Side-chain replacements in a minibinder for a bacterial helix-turn-helix protein

The starting design is an 80-residue minibinder that rests two helices against its target, a bacterial DNA-binding helix-turn-helix protein. All structures and effects on binding described here are computed, not measured.

Target sequence: MRKKEDKYDFRAFGLAIKEARLKRGLTREQVGALIEIDPRYLTNIENKGQHPSIQVLYDLVSLLHVSVDEFFLPGVPSA

Starting binder sequence: SLEEKLRELRERQKRGERYAEAMKENALEERKREARRNGGSLEEVEREVMAQHEHNMELLGKIFRNEFRRAREEDAARNQ

A model of the two together, with the target as the first chain:
Amino acid sequence: MRKKEDKYDFRAFGLAIKEARLKRGLTREQVGALIEIDPRYLTNIENKGQHPSIQVLYDLVSLLHVSVDEFFLPGVPSA
Amino acid sequence: SLEEKLRELRERQKRGERYAEAMKENALEERKREARRNGGSLEEVEREVMAQHEHNMELLGKIFRNEFRRAREEDAARNQ
């Protein structure tokens, strides 16, 4: 069976999250405490294209005011 | 234009909903397999997964309502 998540480029989303976090002067530990996730998990999301759960996606975009443009765009390369 | 941005947001919302559906299907498959091995309740697994899915769809709705609002606000500011 084809992998359903191959269509989504989480690396671009992860970079957007990292940039928004740094712009606000927040550490990964501070973000992790605010939305109750392991900072290591956030590192994987930011740097390694880790697929977030919908809850974590919601929490991050709400906290950091990040657009979903890099996450659900049609035509975004999967590489 | 605002109309083009709103249309794009609707398409992204549909893609996000498909992503949530895929996550639901994967969870059902994985958790049912575990329940069969451990003698757990398949009915309970289905209930829990569907409740999580409903919550996920609610969260996506909140995300996109915010995106639609932002697009309208940016358009209004640009026409000042």

On the binder's first helix, K5 and R12 meet target D69, R15 reaches target Y8 and F72, and Y19 lies among target E5, Y8, F10 and I54. The second helix lays L59, L60, I63 and F64 across a largely nonpolar target surface that includes I54, Y58, V68 and F72. Each design is made from the baseline, the best design so far, and compared with it. Replacements are always in the binder.

What happens with L to Y at position 60, where leucine rests against target I54 and F72? The design ranks worse and cannot be placed reliably on the target. Tyrosine may be too large or too polar for this spot.

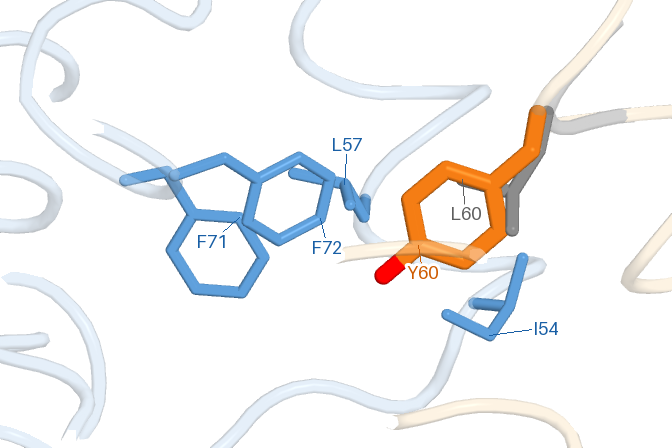
L to Y at position 60 is overlaid on the baseline near target I54 and F72, with the old side chain gray, the new one orange and target residues blue. Dashes in these pictures mark polar contacts in a single prediction; some don't hold up in repeat predictions, and the text doesn't count them.

How does the first helix take R to D at position 18 together with Y to I at position 19? R18 only grazes target Y8, while Y19 adds to its packing a hydrogen bond with the backbone of target P52. The pair is predicted to be damaging, and its contacts are uncertain. Losing the tyrosine is a plausible cause, though the two effects cannot be separated.

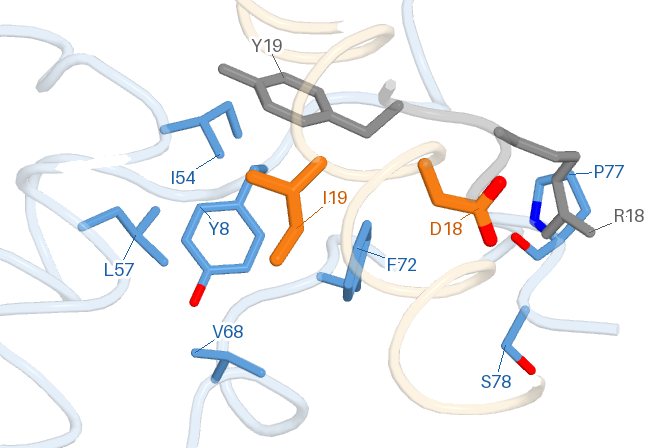
R to D at position 18 and Y to I at position 19 appear with target Y8, I54 and F72.

What about L to V at position 59, where the second helix touches target I54, Q55 and Y58? This ranks worse, with no dependable arrangement of the complex. The shorter valine may fail to span the same surface.

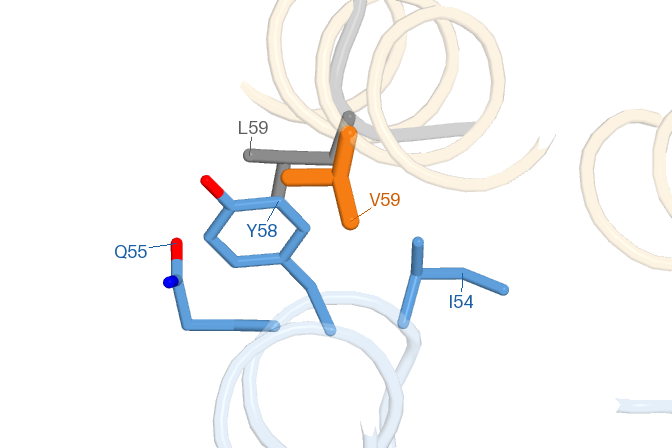
L to V at position 59 is overlaid on the baseline beside target I54, Q55 and Y58.

E25, on the first helix, just brushes target K4, so what follows from E to Y at position 25? The replacement is predicted to be damaging. No clear binding mode emerges, but removing a negative charge near a lysine could cost some attraction.

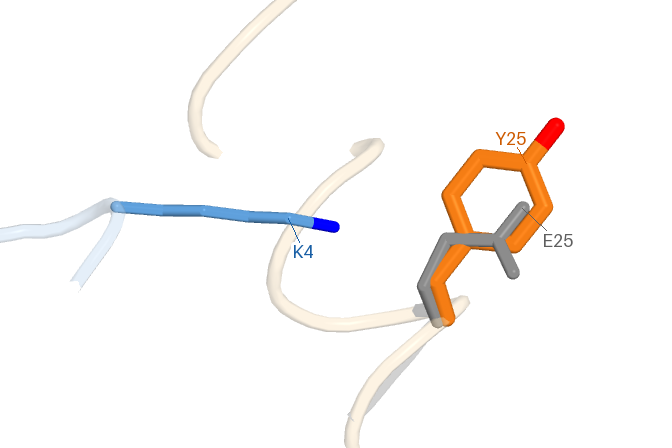
E to Y at position 25 is superimposed on the baseline near target K4.

How does Y to L at position 19 fare alone, at the site bordered by target Y8, F10, P52 and I54? It ranks worse and leaves the binder's placement unresolved. Leucine is hydrophobic, but the site probably also calls for tyrosine's flat ring or its hydroxyl.

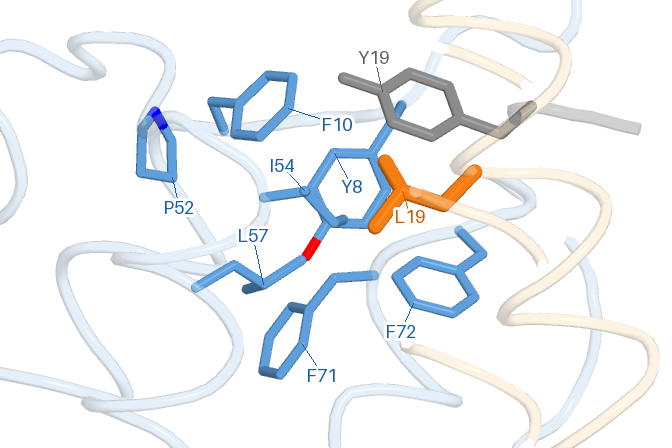
Y to L at position 19 is shown among target Y8, F10, P52 and I54.

What comes of pairing E to D at position 25, near target K4, with I to G at position 63, against target Y58? The prediction is that they are damaging, and no trustworthy contacts result. Glycine removes a packing side chain and may loosen the second helix, although the shorter aspartate could contribute too.

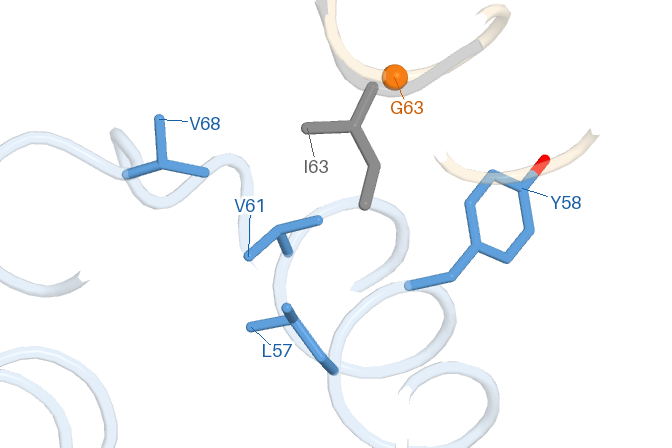
I to G at position 63 is overlaid on the baseline near target L57, Y58 and V68.

Does a larger side chain, L to F at position 59, suit leucine's place against target I54, Q55 and Y58? The design ranks worse, without a settled position on the target. Since valine also falls short, shape seems to matter beyond hydrophobicity.

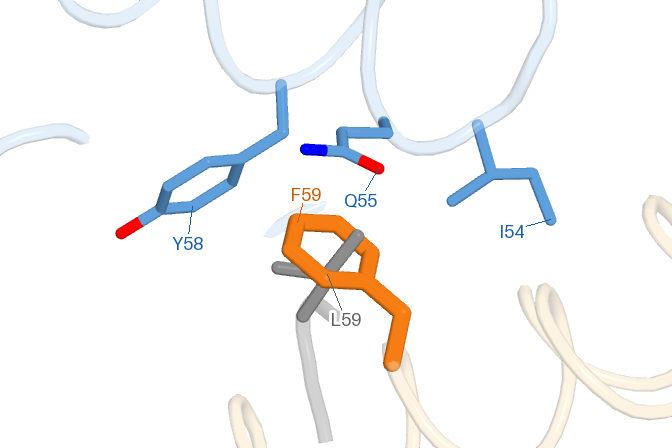
L to F at position 59 is drawn with target I54, Q55 and Y58.

What is the effect of K to H at position 5 with I to F at position 63? K5 forms a salt bridge with target D69, and I63 leans on target Y58. Together the replacements are predicted to be damaging, and the interface is poorly defined. Mostly neutral histidine may give up the bridge, the phenyl ring may crowd its neighbors, or both.

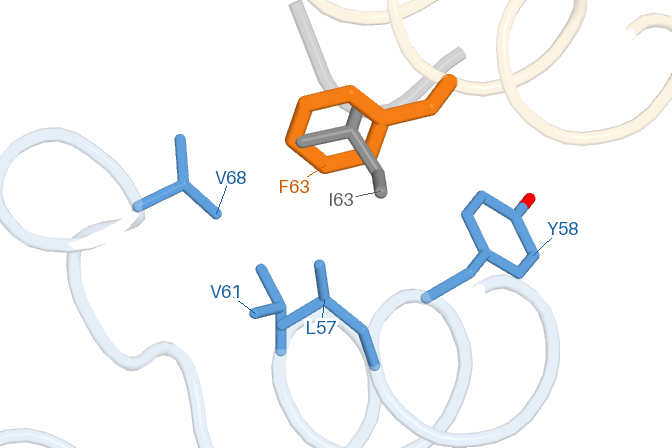
I to F at position 63 appears beside target L57, Y58, V61 and V68.

And K to Y at position 5 with E to V at position 67, whose original residues meet target D69 and V68 respectively? This combination ranks worse and yields no reliable complex. Loss of the salt bridge is again a candidate, but neither design changes position 5 alone.

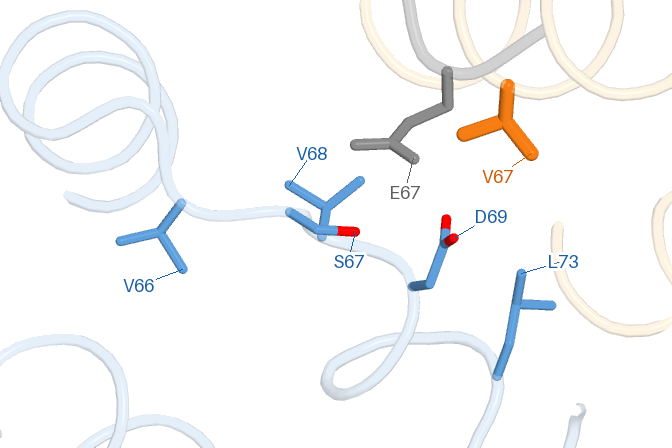
E to V at position 67 is shown near target V68, D69 and L73.

How does an isomer, L to I at position 59, behave against target I54, Q55 and Y58? It is predicted to be damaging, with the docking left in doubt. Smaller, larger and equal-sized side chains all trail leucine, which suggests that its branching fits this surface or better supports the helix.

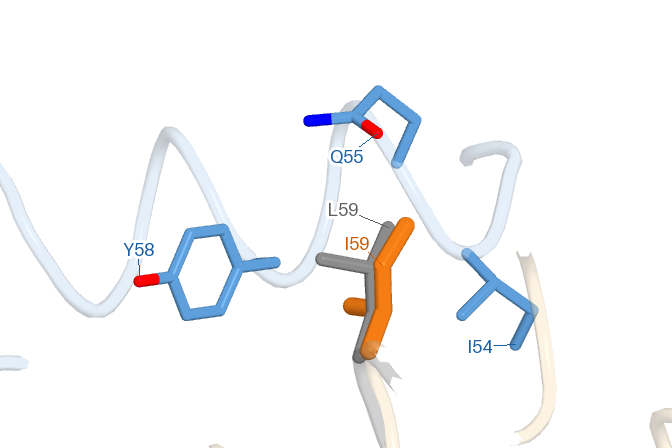
L to I at position 59 is pictured with target I54, Q55 and Y58.

What happens with N to K at position 26 and E to R at position 29, both on the first helix? N26 hydrogen-bonds to target E5, while E29 has no lasting partner on the target. The design ranks better and becomes the baseline, so both replacements carry forward. Neither new side chain holds a consistent target contact. Elsewhere, binder Y19 picks up target H51, and binder R15 leaves target P74. These contacts do not clearly explain the gain, though added positive charge near target E5 may help.

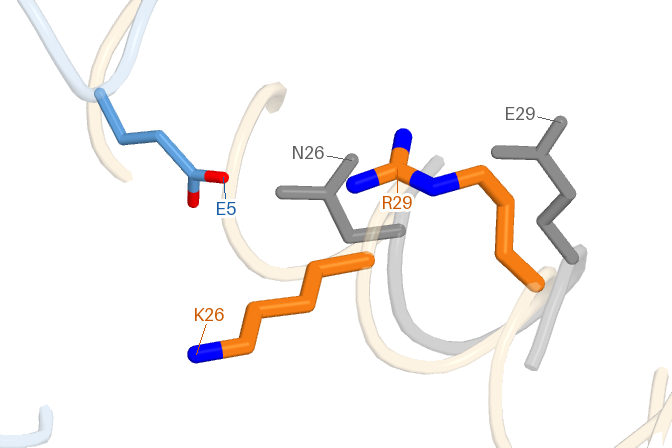
N to K at position 26 and E to R at position 29 are shown with target E5.

How do A to Y at position 22 and L to M at position 60 compare with this baseline? Here A22 touches target E5, and L60 sits against target I54 and F72. The pair ranks far worse, and its placement is unreliable. Tyrosine may not fit where alanine does, or flexible methionine may pack less snugly than leucine.

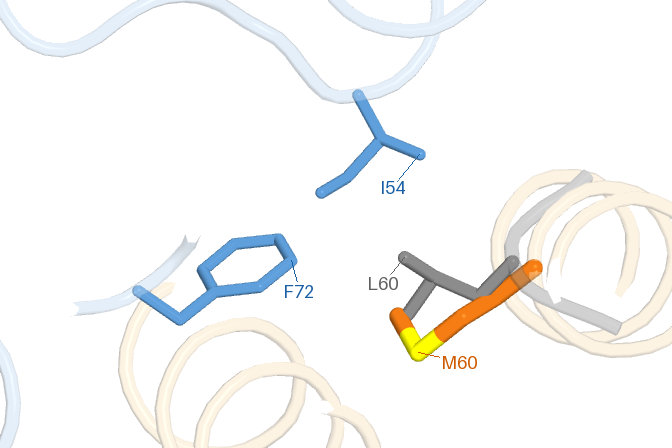
L to M at position 60 is overlaid on the baseline beside target I54 and F72.

What does R to I at position 12 do? In the baseline, this first-helix arginine hydrogen-bonds to the backbone of target V68, D69 and F71 and lies against target F71 and F72. The replacement is predicted to be advantageous and joins the baseline. I12 rests on target V68, and binder R15 gains a hydrogen bond to the backbone of target F71. A compact nonpolar side chain may be less costly to hold in place, while R15 takes over part of the polar role.

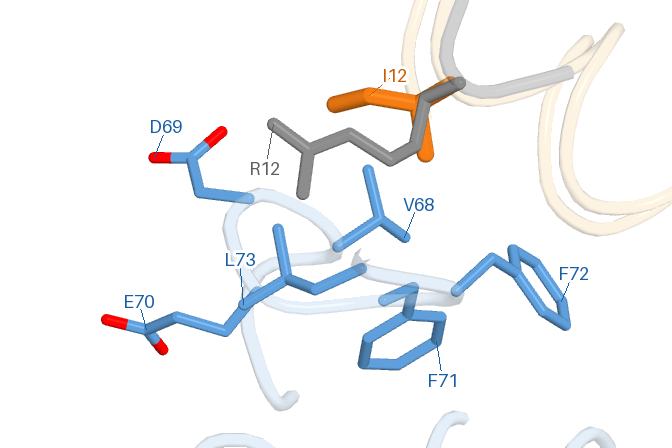
R to I at position 12 appears with target V68, D69, F71 and F72.

What about F to E at position 64, where the second helix covers target V68 and F72? It is predicted to be severely damaging, and no credible arrangement remains. The likely reason is that a charged group replaces a ring on a nonpolar patch.

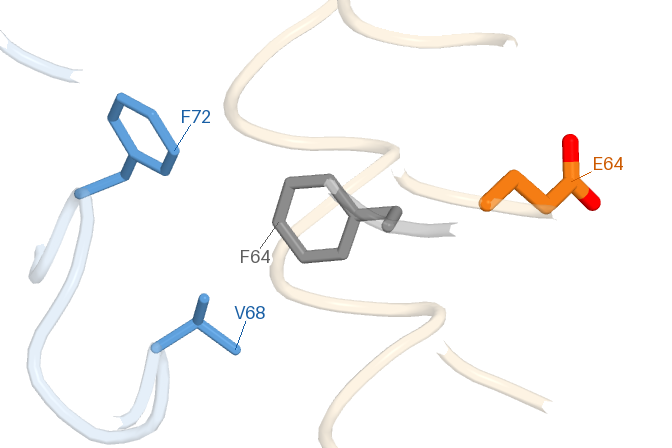
F to E at position 64 is superimposed on the baseline near target V68 and F72.

How does R to M at position 18 fare alongside Y to F at position 19? R18 skims target Y8, while Y19 now contacts target Y8, F10, H51, I54 and F72 and bonds to the backbone of target P52. The design ranks far worse. M18 still skims target Y8. F19 keeps a backbone hydrogen bond to target Y8 and some packing, but loses target F10, H51 and P52. Binder I12 gains target F72, and binder R15 loses its bond to target F71. The missing hydroxyl is the likelier cause, though methionine may share the blame.

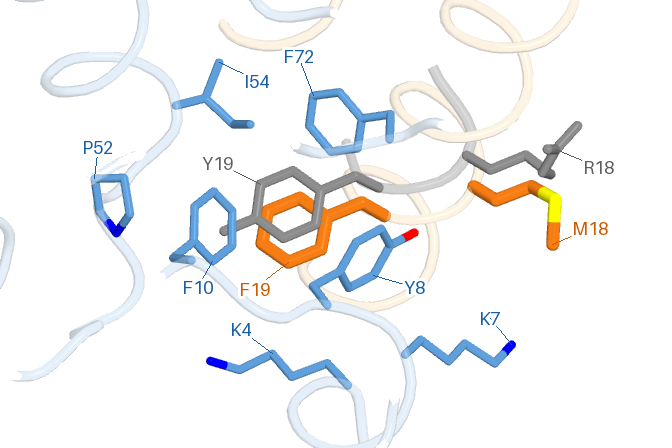
R to M at position 18 and Y to F at position 19 are drawn with target Y8, F10, P52 and I54.

What if F to Y at position 64 adds a hydroxyl to the ring facing target V68 and F72? This ranks far worse, with no well-defined interface. Taken with the glutamate result, it suggests that polar groups are poorly accommodated here.

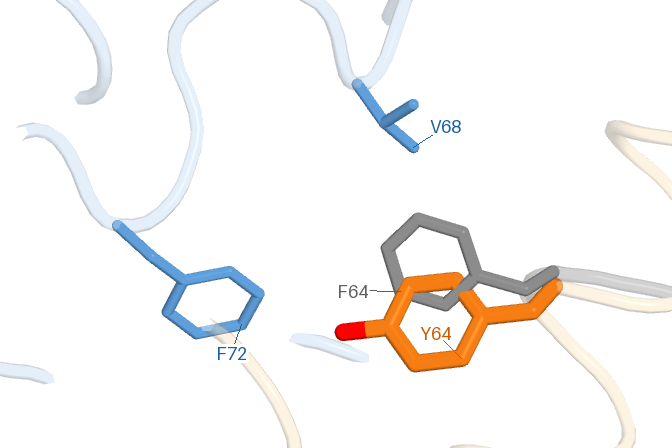
F to Y at position 64 is overlaid on the baseline beside target V68 and F72.

What results from I to A at position 12, against target V68, plus Y to E at position 19, amid target Y8, F10, H51, I54 and F72? The combination is predicted to be highly damaging, and its contacts cannot be assigned. Both replacements remove nonpolar surface, and burying glutamate among aromatic rings is probably costly.

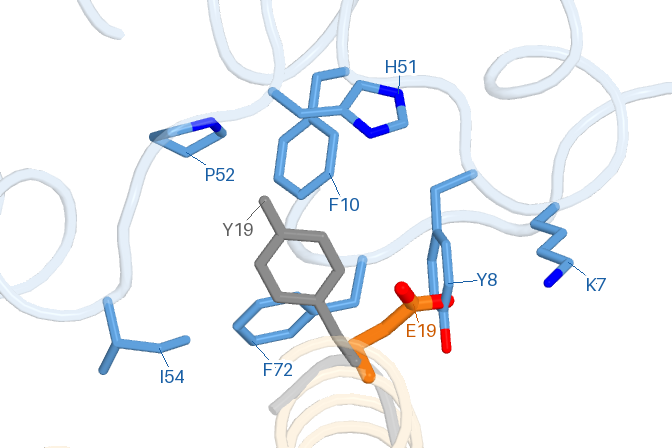
Y to E at position 19 is superimposed on the baseline among target Y8, F10, H51 and F72.

How does R to G at position 18 do alone, given arginine's glancing contact with target Y8? It ranks better and is kept in the baseline. Glycine makes similarly slight contact, so the interface offers no evident explanation. The arginine appears dispensable, which points toward position 19 in the earlier designs that change both, without clearing aspartate or methionine.

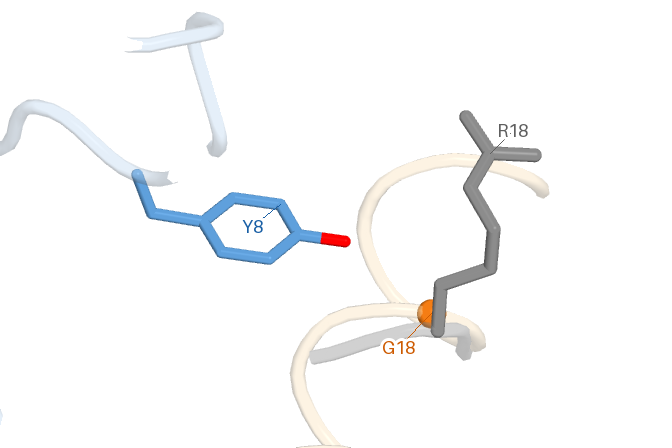
R to G at position 18 is shown beside target Y8.

What happens with N to I at position 56, where the second helix meets target I54? The design ranks far worse and has no convincing placement. Despite the nonpolar neighbor, isoleucine's branched shape may not fit, or asparagine's polar group may help organize the binder.

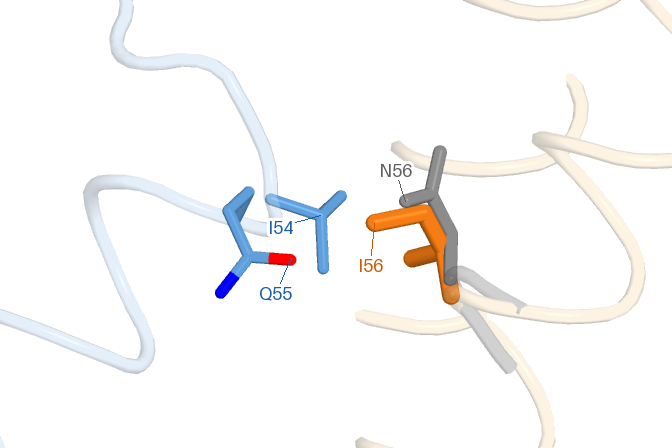
N to I at position 56 is overlaid on the baseline near target I54 and Q55.

The best design overall carries R to I at position 12, R to G at position 18, N to K at position 26 and E to R at position 29. It ranks far better than the start, and its interface is predicted with confidence. In this complex, binder E25 forms a salt bridge with target K4, and binder K26 touches target E5. Binder R29 forms a salt bridge with target E5, although it also lies near the like charge of target K3.

Final binder sequence: SLEEKLRELREIQKRGEGYAEAMKEKALRERKREARRNGGSLEEVEREVMAQHEHNMELLGKIFRNEFRRAREEDAARNQ

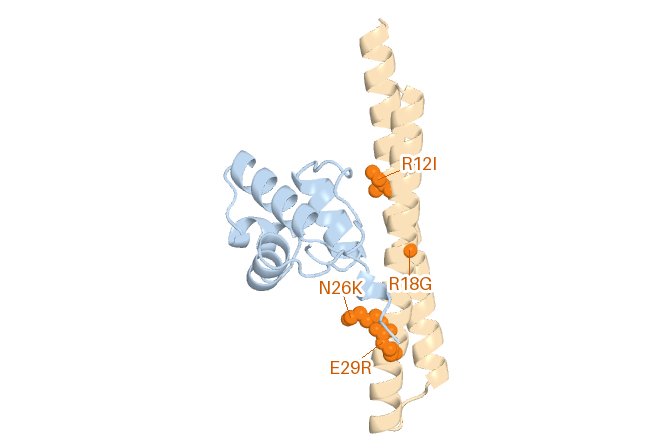
The whole final complex shows the target in pale blue and the binder in pale orange, with side chains that differ from the start as orange spheres.

For this target, the predictions favor a closely fitted nonpolar center with polar partners around it. On the first helix, they favor tyrosine at position 19, which packs among the target's aromatic residues and bonds to the backbone of target P52, along with isoleucine at 12 beside the backbone-binding R15. Glycine outranks arginine at 18 for unclear reasons. On the second helix, they favor leucines at 59 and 60 and phenylalanine at 64 to cover target I54, Y58, V68 and F72, with asparagine kept at 56.

Around that center, the predictions favor glutamate at 25 near target K4 and, as a pair, positive side chains at 26 and 29 near target E5. Keeping binder K5, A22, I63 and E67 is prudent, though that evidence comes only from combined replacements. The changes to avoid are removing the tyrosine at 19, adding polarity at 64, and reshaping positions 56, 59 or 60 on the assumption that any hydrophobic side chain will fit.